The target is a phage head morphogenesis domain-containing protein.

Target sequence: MAKKEIDSASIHANRMAKLNSASSSYGCRTLFMHLSALRPDTRTSHAARHGKLFTADQVREWYARDGNSEGCRCSLVEVLVDEQGVPLAPMLVERARQTFEKMKAKGLGDWTREL

Starting minibinder: MDDDDDEWFEEAKEFMKDAVDDFLEFSGSGSGSSMSPSILRAEALQLMNAFEDYFNAMAPDDDDREEFEEMMDKFFDKLDKVLE

Predicted complex (target, then binder):
């Protein structure tokens, strides 16, 4: 009998709270960068989002469908962007892309072969 | 075999450390110096908040948490000096 599971419901509640508390007090537009654990057991559709930017509404819509919130350990980075959606400090997105490629090169999960 | 499950967490920690170093370099560069210090501090706070969430999602132990808190303290100390 299972005694303890990953607390994905708590993780999801925190994720949703972050979207609701996103601040415009900085005078800048914000987007959310998806960060996946990129493990061998990470779902391909979740790994595919690593390092990509989404609006709060896009995040809400995605997690509302297909059981995407169930068992998900992915997190969101609130990124300040300019009027065109370009990150004010772009190196975070580039670093995330580099990490994605490094983990994909390990070849240890279905997502590494499907993407 | 021996360290496979820890490898993902170590990569996540390396990512966060490198991102912090990149941000500090940017903040001290010509491009970063032309930005408002309050905007740079706002982004730094968002970054650390998000990194704490990302870190916690990987079920860290107490030793890992001490390392993360030390990284965060050093980051803000260095940022303060860059933005003086």
């Amino acid at each position: 009998m299972a005694k303890k599971e990953i607390d994905s419901a708590s993780i999801h509640a925190n994720r949703m709270a972050k979207l609701n508390s996103a601040s415009s007090s900085y005078g800048c537009r914000t987007l959310f960068m998806h960060l996946s654990a990129l493990r061998p057991d990470t779902r391909t559709s979740h790994a595919a989002r690593h390092g990509k930017l989404f609006t709060a509404d896009q995040v809400r819509e995605w997690y509302a469908r297909d059981g995407n919130s169930e068992g998900c350990r992915c997190s969101l980075v609130e990124v300040l962007v300019d009027e065109q959606g370009v990150p004010l400090a772009p190196m975070l997105v580039e670093r995330a892309r580099q990490t994605f490629e490094k983990m994909k090169a390990k070849g240890l999960g279905d997502w590494t072969r499907e993407l | 075999m021996d360290d496979d499950d820890d490898e993902w967490f170590e990569e996540a920690k390396e990512f966060m450390k490198d991102a912090v170093d990149d941000f500090l370099e940017f903040s001290g560069s010509g491009s970063g110096s032309s930005m408002s210090p309050s905007i740079l501090r706002a982004e730094a706070l968002q970054l650390m908040n998000a990194f704490e969430d990302y870190f916690n999602a990987m079920a860290p132990d107490d030793d890992d948490r001490e390392e993360f808190e030390e990284m965060m303290d050093k980051f803000f100390d260095k940022l303060d000096k860059v933005l003086e």

Every structure and every effect on binding here is a prediction, based on how a computer model scores the interface rather than on measurement.

The first design makes the mutation D5W and scores level with the starting binder, which remains the template. In the binder's first helix, D5 only grazes the target's R39, while tryptophan lies against R39, P40 and D41. Farther away, the binder's Y54 loses its hold on target S36 and S75, which may offset the added contact.

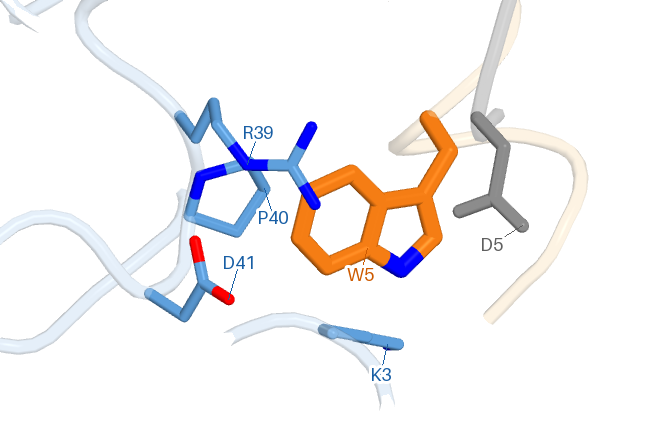
D5W near target K3, R39, P40 and D41, with the old side chain in gray, the new one in orange and target residues in blue. The close-ups each come from a single predicted structure, whose polar contacts are dashed; a bond that most other predictions lack is treated as absent in the text.

Q46F, in helix 3, scores above the template and replaces it. Glutamine rests against the target's E78, and phenylalanine keeps that contact while reaching L80 on the same strand. An aromatic ring is a natural partner for leucine, though that alone doesn't establish the cause of the gain.

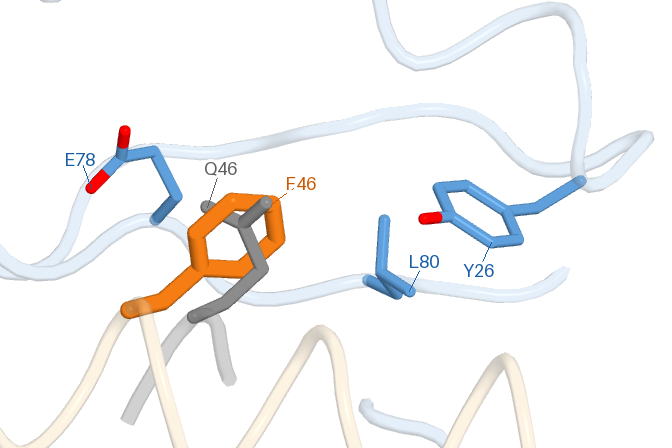
Q46F beside target Y26, E78 and L80.

Next comes A19Q+F26Y+E43K+L47I, which falls far below the template and is discarded. The model cannot place this binder with confidence, so there are no new contacts to read. In the template, A19 sits near target L92 and R95, F26 covers A89, P90 and M91, E43 hydrogen-bonds to the backbone of L80, and L47 leans on L92. Reversing a charge while disturbing this largely hydrophobic patch may be too much, but no single mutation can be blamed.

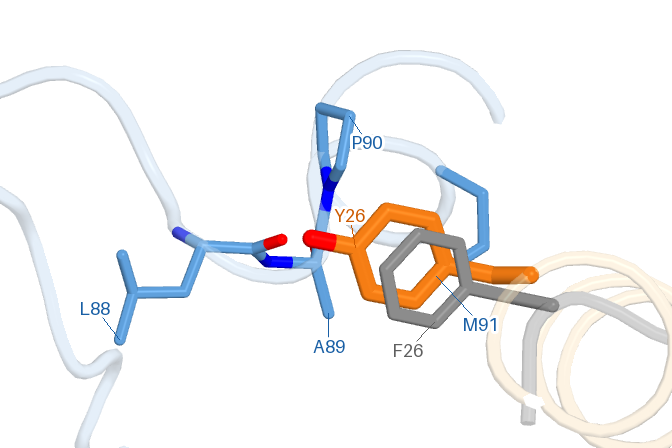
F26Y, laid onto the earlier design's pose, with target L88, A89, P90 and M91.

With F46E, the score is essentially unchanged. The ring's packing against target E78 and L80 disappears, and a negative charge arrives near E78. That looks unfavorable, so the contacts don't explain the tie, and they cast doubt on ring packing as the reason for the earlier gain. The template keeps F46.

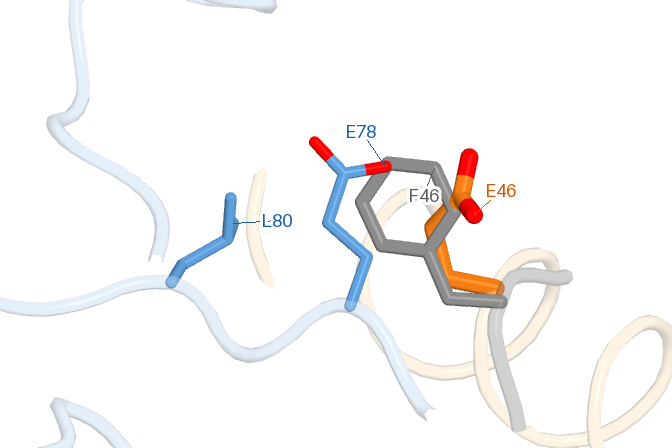
F46E next to target E78 and L80.

D61N also ties with the template and is left behind. Neither aspartate nor asparagine keeps in touch with the target from this loop position, so the lost charge probably matters little.

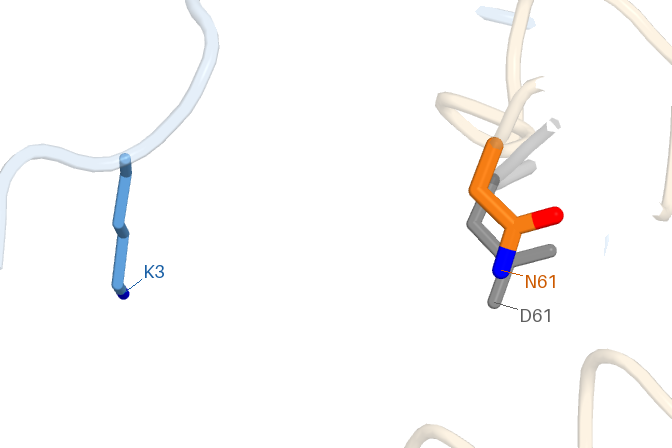
D61N with target K3.

In the same loop, A59G scores on a par with the template. Alanine's methyl group meets the target's I6, whereas glycine merely brushes K3 and K4. The small hydrophobic contact seems dispensable, but removing it earns nothing, and A59 stays.

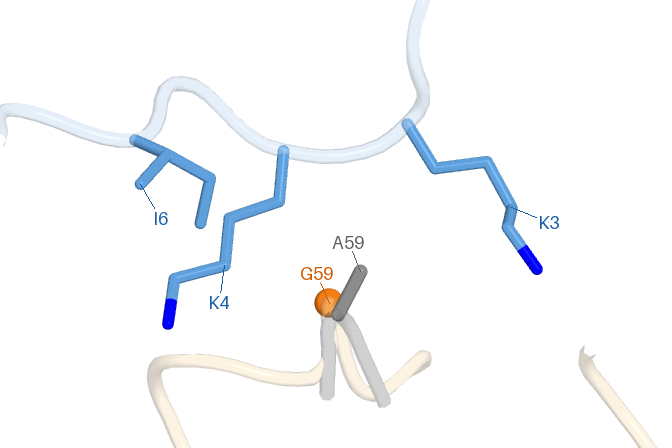
A59G near target K3, K4 and I6.

A50G lifts the score above the template's and is carried forward. In helix 3, alanine presses on target V77 and makes a backbone hydrogen bond to S75, while glycine only skims K18, S75, L76 and V77. Elsewhere, the binder's F23 gains target A89 and L92, and its E43 shifts its packing from L80 to V79. Glycine usually costs a helix some stability, but losing the methyl may let the surrounding side chains settle more snugly.

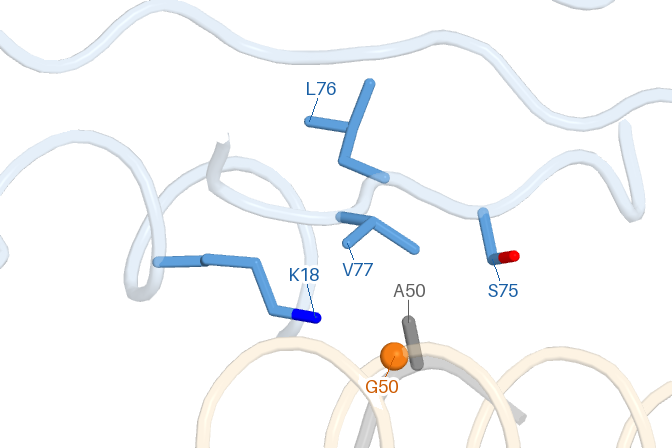
A50G facing target K18, S75, L76 and V77.

M35Y makes no real difference to the score and is not kept. From this binder loop, methionine and tyrosine both lie against the target's L88, and the binder's E43 regains its packing on L80 in the new model. Either a flexible chain or a ring appears to give that leucine enough nonpolar surface.

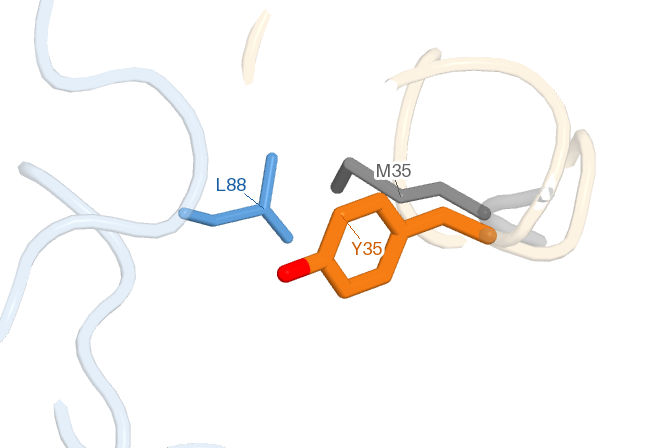
M35Y against target L88.

The Y54N design scores about the same as the template. Tyrosine, in helix 3, contacts target L35 and S36 and hydrogen-bonds to the S36 backbone. Asparagine gives up the packing on S36 but preserves the rest, and the binder's G50 and A57 gain backbone hydrogen bonds to target S75 and R73. A smaller polar side chain can apparently do this job, though the template retains Y54.

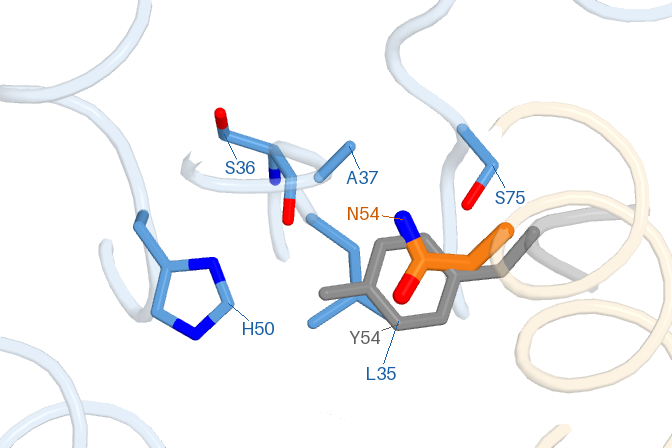
Y54N among target L35, S36, A37, H50 and S75.

A19Y, back in helix 1, comes out even. Alanine hardly reaches target L92 and R95, while tyrosine packs against R95 and A96 and hydrogen-bonds to the A96 backbone. However, the binder's F15 loses those same residues, and its E11 loses a salt bridge to target K102. The new ring seems to take over a neighbor's contacts, and it is not adopted.

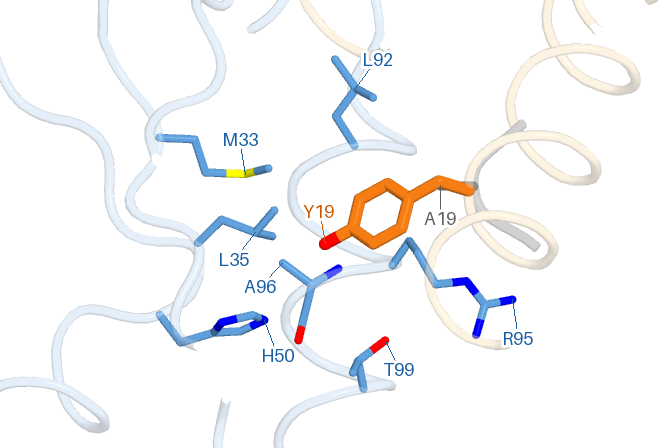
A19Y with target residues including L35, L92, R95, A96 and T99.

D4I leaves the score where it was, and the template stands. Aspartate has no lasting partner here at the start of helix 1, and isoleucine finds the target's P40. The pairing suits two nonpolar residues, but may be too peripheral to count.

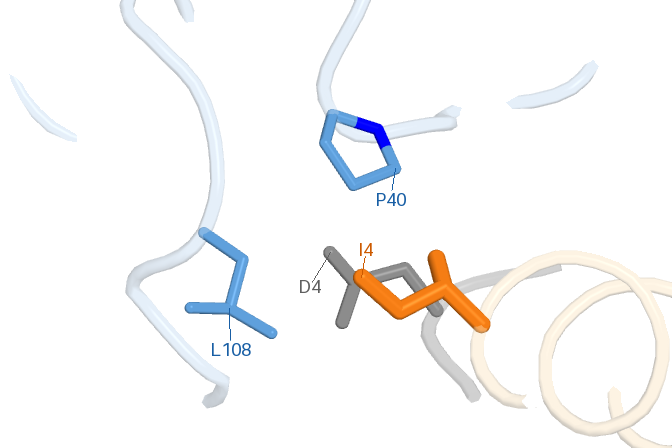
D4I near target P40 and L108.

F51M scores below the template and is dropped. Phenylalanine in helix 3 rests on the target's L35, a contact methionine fails to maintain. The binder's F23 also loses target A89, and its E43 trades packing on L92 for L80. A broad, rigid ring probably fills this hydrophobic spot better than a flexible chain and may steady the packing around it.

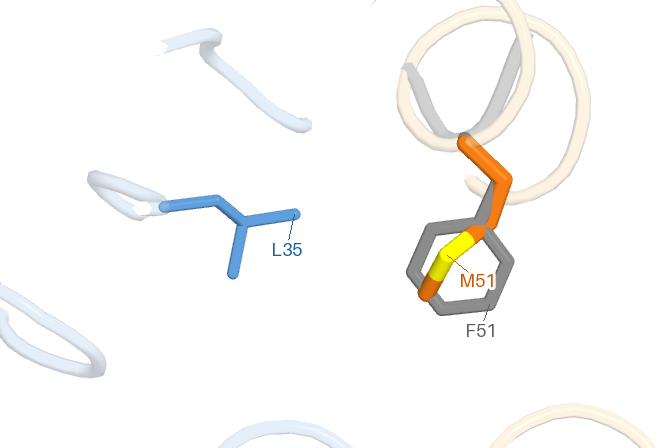
F51M beside target L35.

The combination D5E+S33K+A59Y+R65Y scores above the template and takes its place. Where A59 touched target I6, tyrosine spreads across the target's K3, E5 and R73 and hydrogen-bonds to R73, and the binder's A57 adds a backbone hydrogen bond to that arginine. R65Y, in helix 4, removes a positive charge near target K4, leaving only a glancing contact. D5E gives up a salt bridge to target R39, and position 33 has no stable partner before or after. The tyrosine's reach and the relief of charge repulsion are plausible contributors, but neither is tested alone.

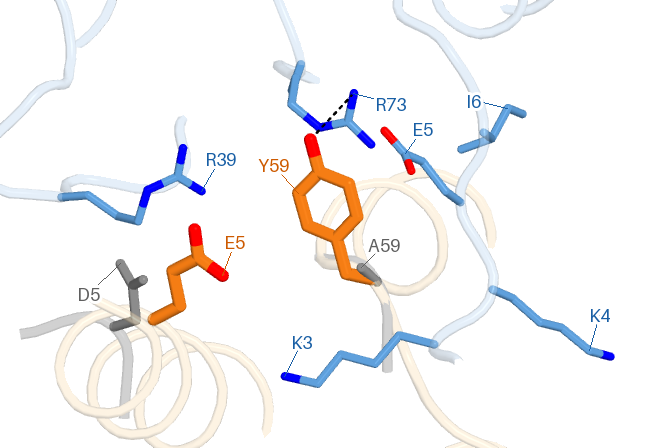
A59Y and D5E with target K3, K4, E5, I6, R39 and R73.

E52R scores level with this new template and is set aside. Neither side chain engages the target from this spot on helix 3, which likely explains why reversing the charge is tolerated. New contacts from the binder's I39 to target C28, and from its D53 to N14, bring no net gain.

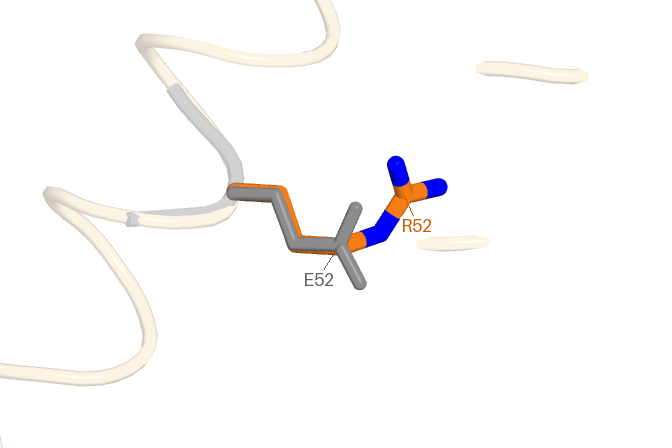
E52R, with no target residue close enough to draw.

For A57S, the score again holds steady. Alanine already packs against target R73 and makes a backbone hydrogen bond to it. Serine does the same and adds a hydroxyl bond to the arginine's backbone, which may only repay the cost of taking that hydroxyl out of water. A57 remains.

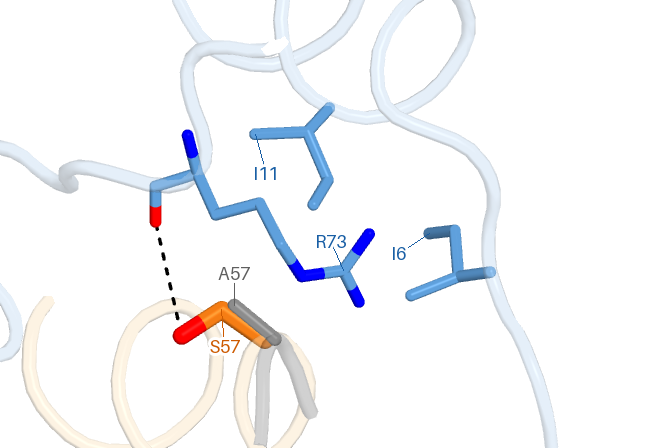
A57S near target I6, I11 and R73.

D4L matches the template without displacing it. Like aspartate, leucine finds no consistent contact with the target. Together with the isoleucine result, this suggests that a hydrophobic side chain offers little at position 4.

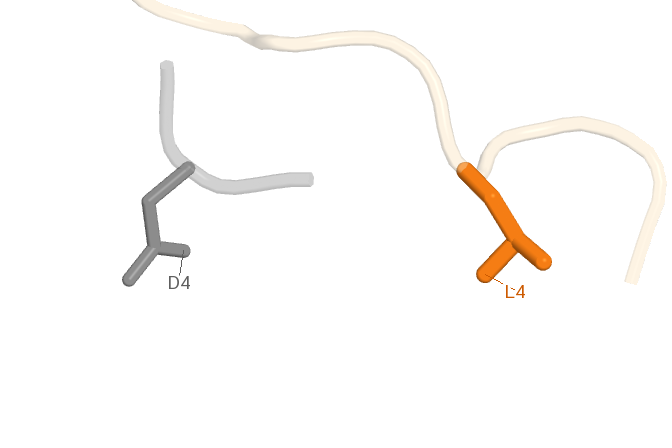
D4L, with the old binder laid onto the new pose and no target residue close enough to draw.

A19I scores neither above nor below the template and is not retained. Isoleucine turns alanine's faint touch on target R95 into real packing, and the binder's L47 gains target V77, but its F23 loses L92. As with tyrosine, extra bulk here seems to redistribute contacts rather than improve the fit.

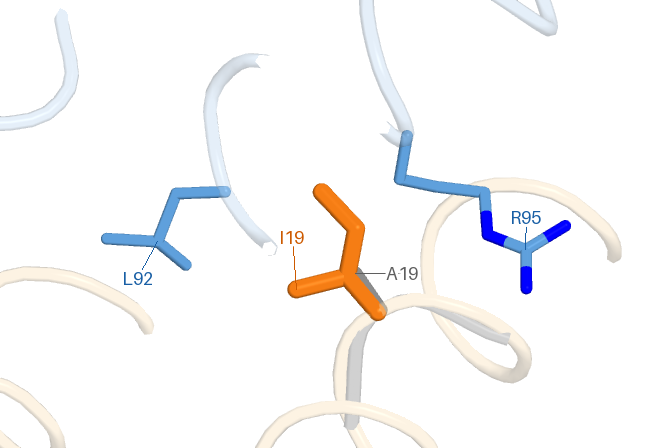
A19I beside target L92 and R95.

The best design overall carries D5E+S33K+Q46F+A50G+A59Y+R65Y. It scores far above the starting binder, and its interface is predicted with confidence.

Final sequence: MDDDEDEWFEEAKEFMKDAVDDFLEFSGSGSGKSMSPSILRAEALFLMNGFEDYFNAMYPDDDDYEEFEEMMDKFFDKLDKVLE

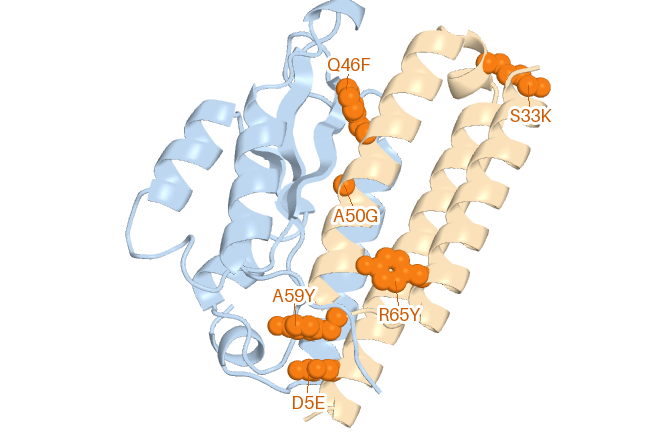
The final complex, with the target in pale blue, the binder in pale orange and side chains that differ from the start as orange spheres.

For this target, the predictions favor a hydrophobic center with complementary charges around it. On the binder's first helix, W8 covers target R39, P40, M103 and L108, F15 covers L35 and R95 through T99, and F23 and F26 meet the stretch from A89 to L92. Acidic residues answer the target's positive charges: E7 and E11 at K106, E11 at K102, D18 and D22 at R95, and D53 at K18. Most of these roles come from the modelled structure and were not tested individually.

On helix 3, the predictions favor phenylalanine at 51 against target L35 and V77, glycine over alanine at 50, and phenylalanine or glutamate over glutamine at 46. Tyrosine and asparagine both serve at 54, where each hydrogen-bonds to the target's S36 backbone. Beyond that helix, the favored combination puts tyrosine at 59 against target R73 and removes the positive charge at 65.

The changes to avoid are methionine at 51 and the joint substitution A19Q+F26Y+E43K+L47I. Added bulk at 4 or 19, tryptophan at 5, and the charge changes at 52 and 61 bring no predicted gain in binding, even where they create new contacts.